# Editing a nanobody against a Uma2 family endonuclease

Target, a Uma2 family endonuclease from Acidobacteriota: MDLAVKWQELMINPFFQDIPYKVELNKFGLILMSPASNRYGILQFKVGREIERKKKGGIIITECSILTNEGVRIAHVAWASDEFITEFGEITPYPKSPEICVEIKSTANSKAEMEEKTRLYLEKGALEVWIVDEYGKVNFFSHTGKIKKSKIVENFKL

Starting nanobody: QVQLVESGGGSVQAGGSLRLSCAASGKTLSDYNVGWFRQAPGKEREGVAALFTDTGYRYYADSVKGRFTVSLDNAKNTVYLQMNSLKPEDTALYYCAAGDKKYAGVVYPDGVAYWGQGTQVTVSA

This is the structural model for those sequences.
Amino acid sequence: MDLAVKWQELMINPFFQDIPYKVELNKFGLILMSPASNRYGILQFKVGREIERKKKGGIIITECSILTNEGVRIAHVAWASDEFITEFGEITPYPKSPEICVEIKSTANSKAEMEEKTRLYLEKGALEVWIVDEYGKVNFFSHTGKIKKSKIVENFKL
Amino acid sequence: QVQLVESGGGSVQAGGSLRLSCAASGKTLSDYNVGWFRQAPGKEREGVAALFTDTGYRYYADSVKGRFTVSLDNAKNTVYLQMNSLKPEDTALYYCAAGDKKYAGVVYPDGVAYWGQGTQVTVSA
Repeated sequence: MDLAVKWQELMINPFFQDIPYKVELNKFGLILMSPASNRYGILQFKVGREIERKKKGGIIITECSILTNEGVRIAHVAWASDEFITEFGEITPYPKSPEICVEIKSTANSKAEMEEKTRLYLEKGALEVWIVDEYGKVNFFSHTGKIKKSKIVENFKL
Repeated sequence: QVQLVESGGGSVQAGGSLRLSCAASGKTLSDYNVGWFRQAPGKEREGVAALFTDTGYRYYADSVKGRFTVSLDNAKNTVYLQMNSLKPEDTALYYCAAGDKKYAGVVYPDGVAYWGQGTQVTVSA
């Protein structure tokens, strides 16, 4: 099954454009749905704003779709370098992860779900994956594991 | 073991009403997304109505919006489809479905966990 093609078909389906759910695909092409919330919107904006204040160049993408090894996943916030955007533009889903992917954890998400997404984004080329936990604390990860602070966005602070 | 048993189908003249029921045993339907599909002869099975039980959001196919209503009675562990202003085009075998809350299975069949056996609805002109 070509998951990128299935993703394109979903993105033009009117049902998925106006529902209060985040939509993803697993590796078998099953459509995953999770409820959206205003907490996600607020944190997405705050994270994106702080990245732009501290990091010159590149672009912030909210609800960034990425074709991973286990299906299409949506990072709540991504930062993509100018080089990434030159290569991939507005392709949907991206075939590689932008350099930074940020996930906002809700109480409905398990720790295992966040660890899986972290692994998937790193496998697809992310340099850092950030998890904003249910208390608003930002945890940073690289291929070496958890790190104390971002090496890409100096002095990032929510 | 989980069983979904539909009832309430039958024959009706155009403009009439029917209420389909789907009683569940073995599982509590409020732990799932629930919905209704239909299949007319020679056509693919299509989603008709769904209730996303974690948010209360209801989906309806364009062809039935304003005429059909899906609901869940938790005490009876039963999902209903109220069908008003029925048209001959609504003639089909109607299936109850339950799916994991993580999937859109009650809109698309791929993620449906449990199917009923179906109940026939026939609408004559």

The site combines a target loop, running from N13 to P20, with strand residues including Y21 and L30 to M33. The binder's CDR2 lies against target F15, I19, P20, Y21 and M33, while its CDR3 forms backbone hydrogen bonds with target I31 and M33.

All structures and outcomes here are computed rather than measured, so read every effect on binding as a prediction. Numbering is sequential along each chain and follows no antibody scheme. Each variant is made from, and compared with, the current lead, initially the starting nanobody.

## Y57H/G111Y

Binder Y57 in CDR2 rests against target I19 and P20, while binder G111 in CDR3 has no consistent contact. How would Y57H/G111Y change the interaction?

Prediction: It would be expected to weaken it, so the lead stays. Neither new residue can be placed reliably, leaving the cause unclear and the two edits inseparable.

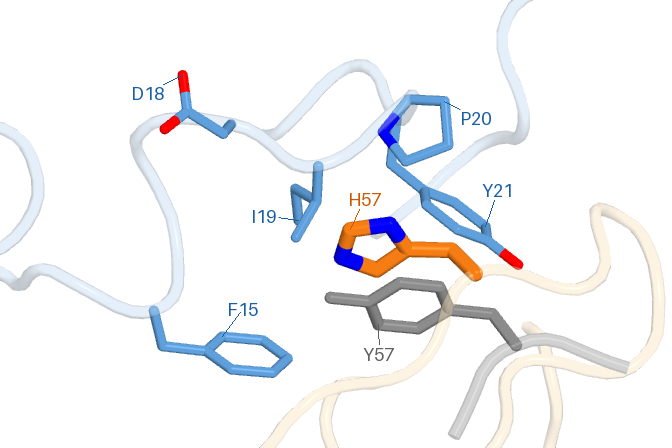
Y57H is shown with the old side chain in gray, the new one in orange, and target F15, I19, P20 and Y21 in blue. The close-ups each come from a single predicted structure, whose polar contacts are dashed; a bond that most other predictions lack is treated as absent in the text.

## Y57T

A smaller, branched side chain replaces the binder tyrosine lying against target I19 and P20. How does Y57T change binding?

Prediction: It boosts modelled binding and becomes the current lead. T57 touches target F15 and I19, while binder V107 loses its contact with target F15. A compact polar residue may fit beside this loop more easily than a large ring.

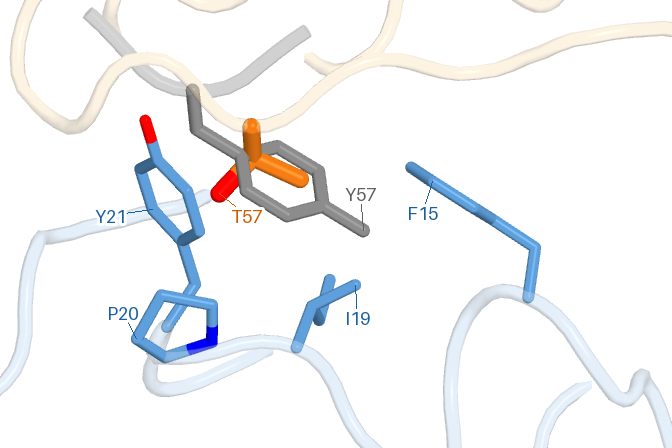
Y57T is shown with target F15, I19, P20 and Y21.

## Y108H

Binder Y108 in CDR3 hydrogen-bonds to target N13 and leans on target F16 and I31. Does Y108H improve, impair or maintain binding?

Prediction: It likely impairs binding and is dropped. The model gives H108 no reliable position. Histidine's smaller, more polar ring may be a poorer partner for these hydrophobic neighbours.

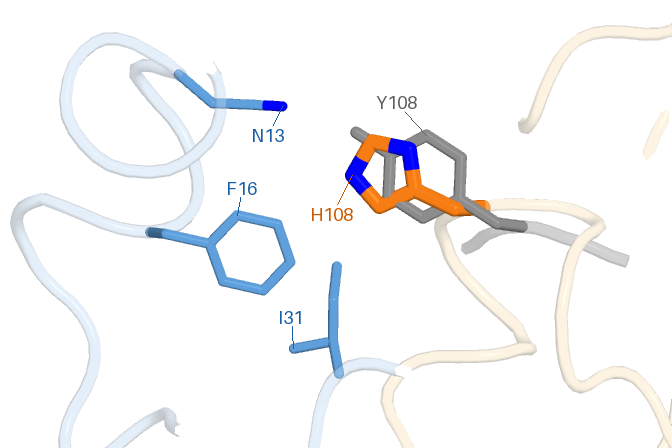
Y108H is shown with target N13, F16 and I31.

## R58V

Binder R58 in CDR2 only grazes target F15. Does R58V, which removes a positive charge, compromise binding?

Prediction: No, predicted binding is about the same, and the lead keeps arginine. V58 also just brushes target F15, suggesting that this side chain contributes little to the interface.

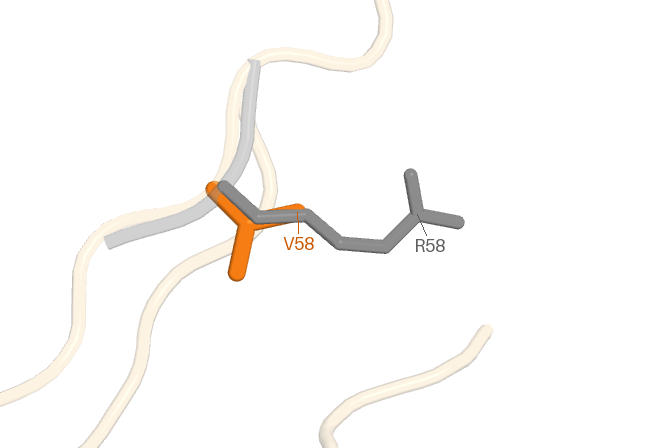
R58V is shown with no target residue near enough to draw.

## Y108S

Serine keeps a hydroxyl but lacks the ring of binder Y108, which bonds to target N13 and touches target F16 and I31. How would Y108S change the interaction?

Prediction: It would weaken the modelled interaction, so tyrosine stays. S108 makes no lasting contact, probably because it is too short to reach the surface that the ring covers.

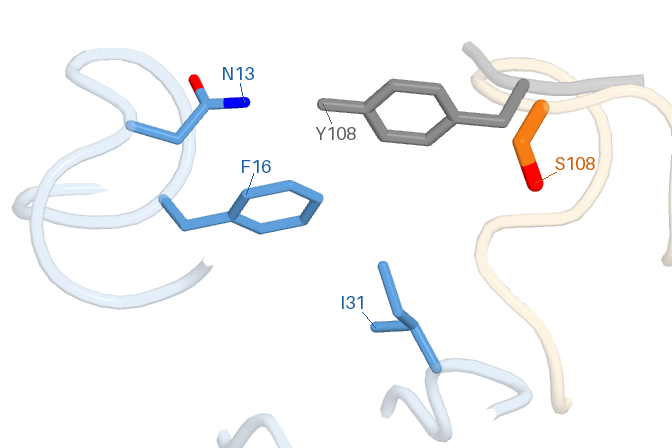
Y108S is shown with target N13, F16 and I31.

## F52H

Binder F52 in CDR2 sits among target F15, Y21 and M33. Briefly, what does F52H do to binding?

Prediction: It severely erodes predicted binding and is discarded. The placement of H52 is uncertain. Two aromatic rings and a methionine make a greasy environment, where burying histidine's polar nitrogens is plausibly costly.

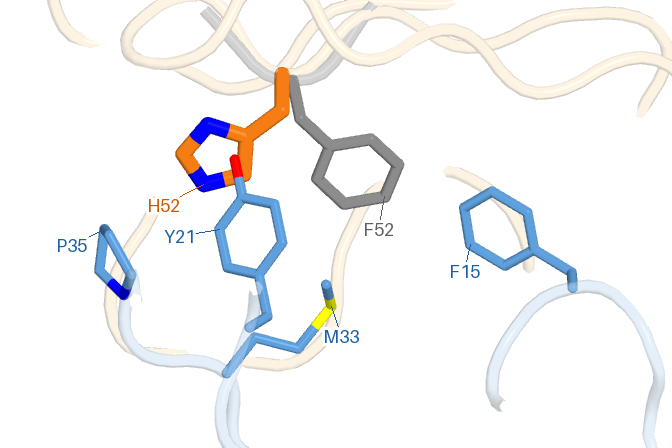
F52H, laid onto the earlier design's pose, is shown with target F15, Y21, M33 and P35.

## Y59Q

Binder Y59 in CDR2 lies against target F15. Would you estimate that Y59Q improves, impairs or maintains binding?

Prediction: It likely improves binding, and joins Y57T in the current lead. Q59 touches target F15 and I19 and hydrogen-bonds to the backbone of target Q17. Its neighbours adjust too: target F15 gains binder A50 and A61 as partners but loses binder F52 and T57, and that threonine now reaches target P20. A flexible amide seems to suit this loop because it can engage the backbone while still covering hydrophobic side chains.

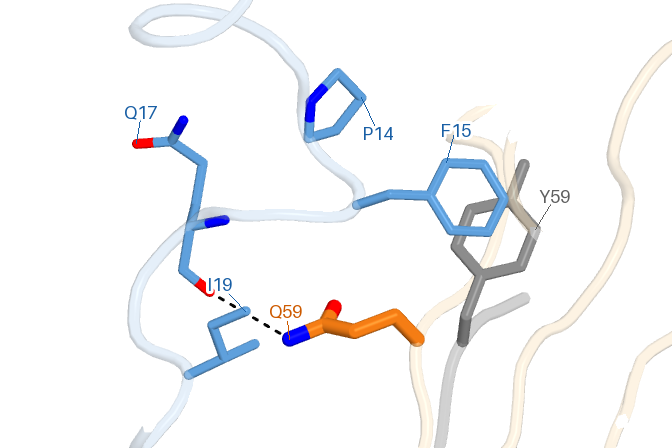
Y59Q is shown with target P14, F15, Q17 and I19.

## Y108G

Glycine removes the whole side chain through which binder Y108 meets target N13, F16 and I31. Does Y108G compromise binding?

Prediction: Yes, computed binding is badly compromised, and the lead is unchanged. G108 cannot be located with confidence. Lost packing and a more flexible CDR3 could both contribute.

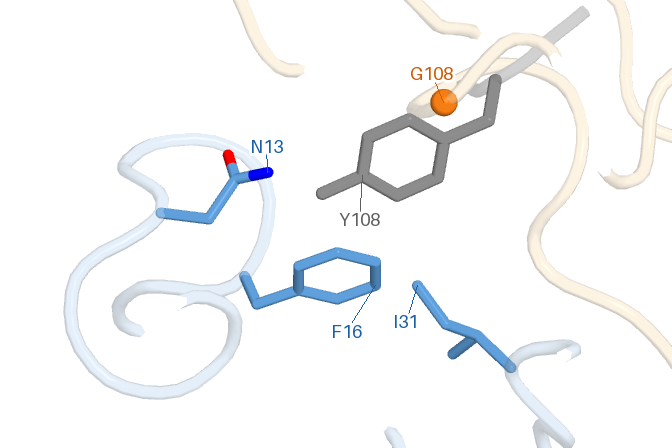
Y108G is shown with target N13, F16 and I31.

## Y108W

Tryptophan offers a larger aromatic surface where binder Y108 contacts target N13, F16 and I31. How would Y108W change the interaction?

Prediction: It would be expected to weaken it greatly, so it is not kept. W108 touches target K6, L10 and I31, giving up the contact with target F16 and the bond to target N13. The double ring may be too bulky to sit as tyrosine does.

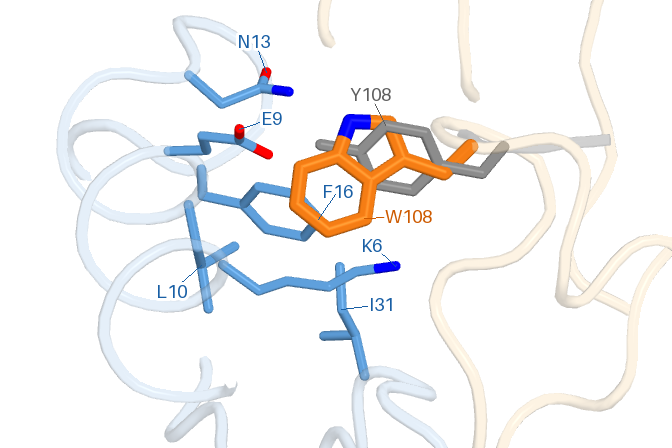
Y108W is shown with target K6, L10, N13, F16 and I31.

## T57V

Binder T57 now rests on target I19 and P20, and valine swaps its hydroxyl for a methyl. In short, how does T57V change binding?

Prediction: It erodes modelled binding, so threonine stays. V57 retains target P20 but loses target I19. Since the two side chains have similar shapes, threonine's polarity probably matters, although no hydrogen bond to the target accounts for this.

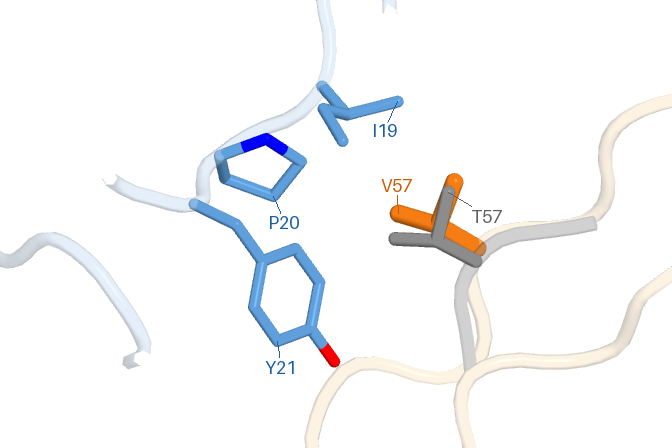
T57V is shown with target I19, P20 and Y21.

## A50L/T57W

In CDR2, binder A50 touches target F15, and binder T57 touches target I19 and P20. Does enlarging both through A50L/T57W improve, impair or maintain binding?

Prediction: It likely impairs binding by a wide margin, and both edits are dropped. Neither residue has a dependable modelled position. Crowding against the target loop is plausible, but either edit could be responsible.

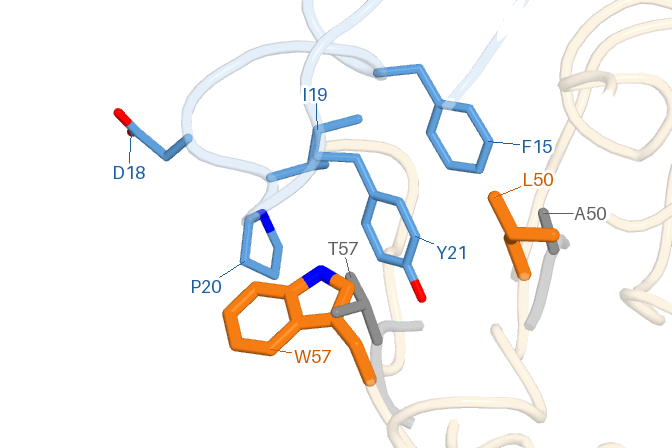
A50L/T57W is shown with target F15, I19, P20 and Y21.

## A104Y

Binder A104 in CDR3 contacts target F16, I31 and M33, and shares a backbone hydrogen bond with that isoleucine. Does A104Y compromise binding?

Prediction: Yes, predicted binding falls sharply, so alanine remains. No trustworthy placement emerges for Y104. With the two backbones so close, there is probably too little room for a ring.

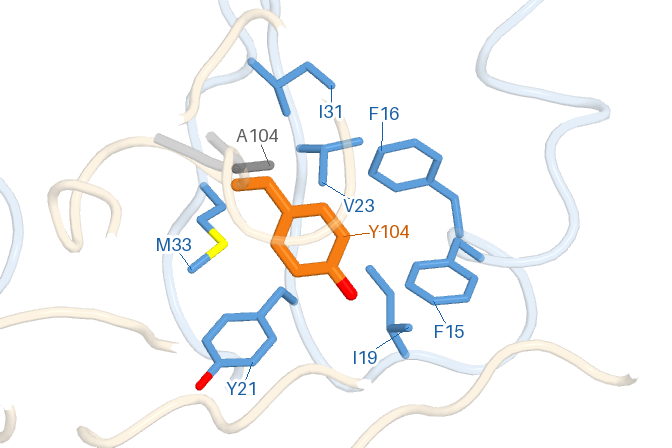
A104Y is shown with target F15, F16, Y21, I31 and M33.

## G111E

Binder G111 in CDR3 has no side chain and no persistent contact with the target. How would G111E change the interaction?

Prediction: It would strengthen the computed interaction, and this variant becomes the current lead. E111 lies against target I31 and hydrogen-bonds to its backbone, while binder Q59 gains a bond to the backbone of target P14. Glutamate appears long enough to bridge to the strand, where its carboxylate could accept a hydrogen bond from a backbone NH.

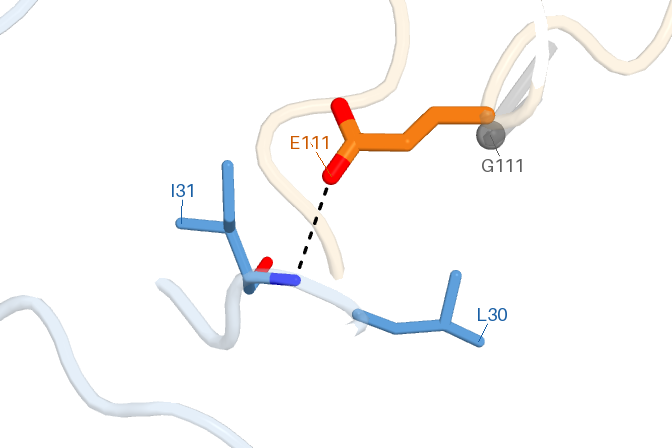
G111E is shown with target L30 and I31.

## D54E/A113Q

In the current lead, binder D54 in CDR2 touches target P35, while binder A113 in CDR3 has no regular partner on the target. How does D54E/A113Q change binding?

Prediction: It boosts predicted binding, and both edits are carried forward. E54 still touches target P35, and Q113 still lacks a stable contact. The contacts do not explain the gain, and neither edit can be credited alone.

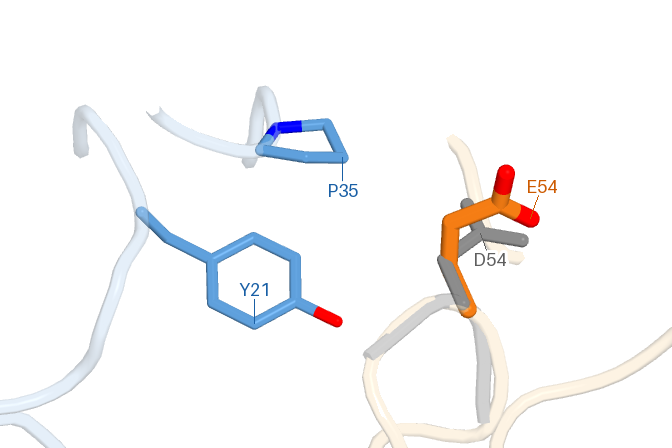
D54E is shown with target Y21 and P35.

## F52L/E111I

Binder F52 rests against target Y21 and M33, and binder E111 touches target I31 and bonds to its backbone. Is F52L/E111I likely to improve, impair or maintain binding?

Prediction: It likely impairs binding severely, so the lead stands. L52 keeps only target Y21, and I111 touches target L30 instead of I31. Binder Q59 gains a bond to the backbone of target F15, but binder A50 loses its contact with that residue. Binder T55 also loses target P20 and a backbone hydrogen bond with target Y21. Reduced packing and lost hydrogen bonds may both matter, though each edit's share is unknown.

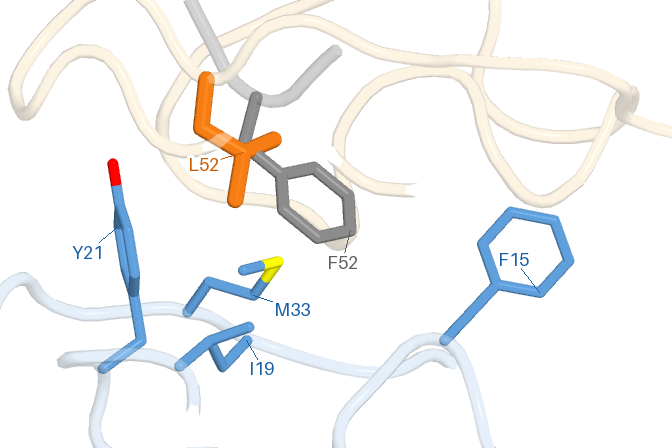
F52L is shown with target F15, I19, Y21 and M33.

## T55Y/Y108F

Binder T55 in CDR2 touches target P20, Y21 and P35 and hydrogen-bonds with that tyrosine. Binder Y108 now touches target L10 and I31 and bonds to target N13. Does T55Y/Y108F compromise binding?

Prediction: No, modelled binding is essentially unchanged, and neither edit is adopted. Y55 keeps the packing and the backbone bond with target Y21, but trades the other bond to that residue for one to the backbone of target A36. F108 keeps its packing without the bond to target N13. Target Y21 gains a backbone bond with binder F52 and contact with binder E54, while binder T57 loses target P20. The ring at 108 may matter more than its hydroxyl, although the two edits could be offsetting each other.

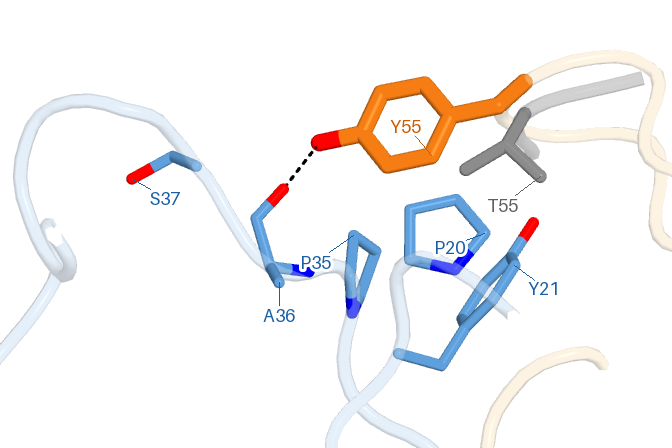
T55Y is shown with target P20, Y21, P35 and A36.

## K102E

Binder K102 in CDR3 pairs backbone to backbone with target M33, and in the starting design it also forms a salt bridge with target E113. How would K102E change the interaction?

Prediction: It would be expected to weaken it drastically, so lysine stays. Where E102 sits is unresolved. Repulsion from target E113 is a possible cause, even though the salt bridge is not among the current lead's contacts.

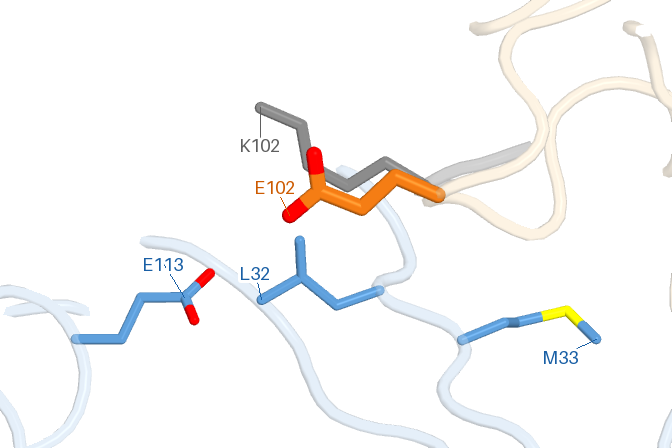
K102E, laid onto the earlier design's pose, is shown with target L32, M33 and E113.

## Y103G/Y108L

In CDR3, binder Y103 covers target L30, I31 and L32, while binder Y108 contacts target L10, N13 and I31. Briefly, how does Y103G/Y108L change binding?

Prediction: It heavily erodes computed binding and is set aside. G103 merely skims target I31 and M33, and L108 retains only target I31. Binder E111 picks up target L30, but binder A104 loses target M33 and its backbone bond with target I31. Binder Q59 also loses its bond to target P14. Removing both rings seems to loosen CDR3 from the strand, though their separate effects are unknown.

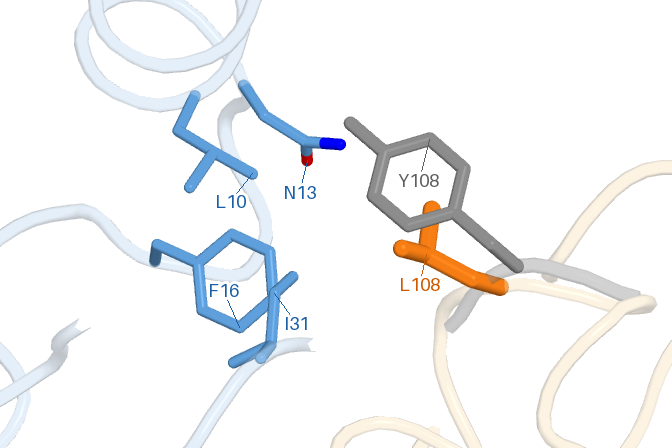
Y108L is shown with target L10, N13, F16 and I31.

## D54E/Y57T/Y59Q/G111E/A113Q

The best design overall carries these five edits: QVQLVESGGGSVQAGGSLRLSCAASGKTLSDYNVGWFRQAPGKEREGVAALFTETGTRQYADSVKGRFTVSLDNAKNTVYLQMNSLKPEDTALYYCAAGDKKYAGVVYPDEVQYWGQGTQVTVSA

It is predicted to bind far better than the starting nanobody, and its interface is modelled with confidence.

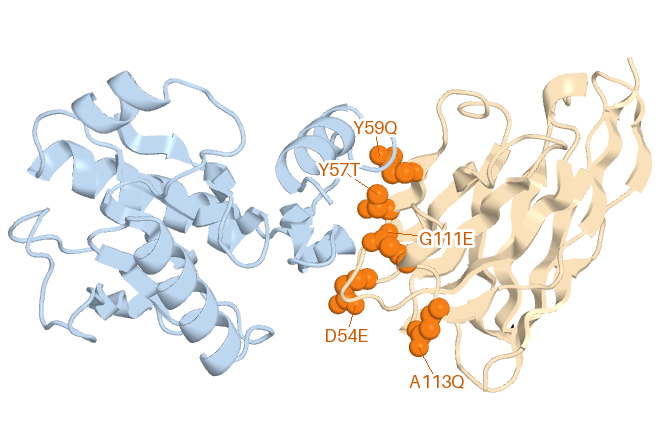
The final complex is shown with the target in pale blue, the binder in pale orange, and side chains that differ from the start as orange spheres.

## What this target wants from a binder

Along the target strand from L30 to M33, the predictions favor backbone pairing through binder K102 and A104, with a positive side chain preferred to a negative one at 102 and a small one at 104. Binder Y103 and Y108 supply aromatic packing, and glutamate at 111 adds a hydrogen bond to the strand's backbone. Tyrosine at 108 outperforms histidine, serine, glycine and tryptophan, while phenylalanine appears tolerated alongside T55Y.

In CDR2, the predictions favor phenylalanine at 52 against target Y21 and M33, small polar threonine at 57 beside target I19 and P20, and glutamine at 59 to reach the target loop's backbone. Binder T55 adds packing and hydrogen bonds at target Y21, and binder E54 and Q113 are supported only as a pair.

The modelled results argue against histidine at binder position 52, enlarging 50 and 57 together, reversing the charge at 102, adding bulk at 104, and removing the rings at both 103 and 108.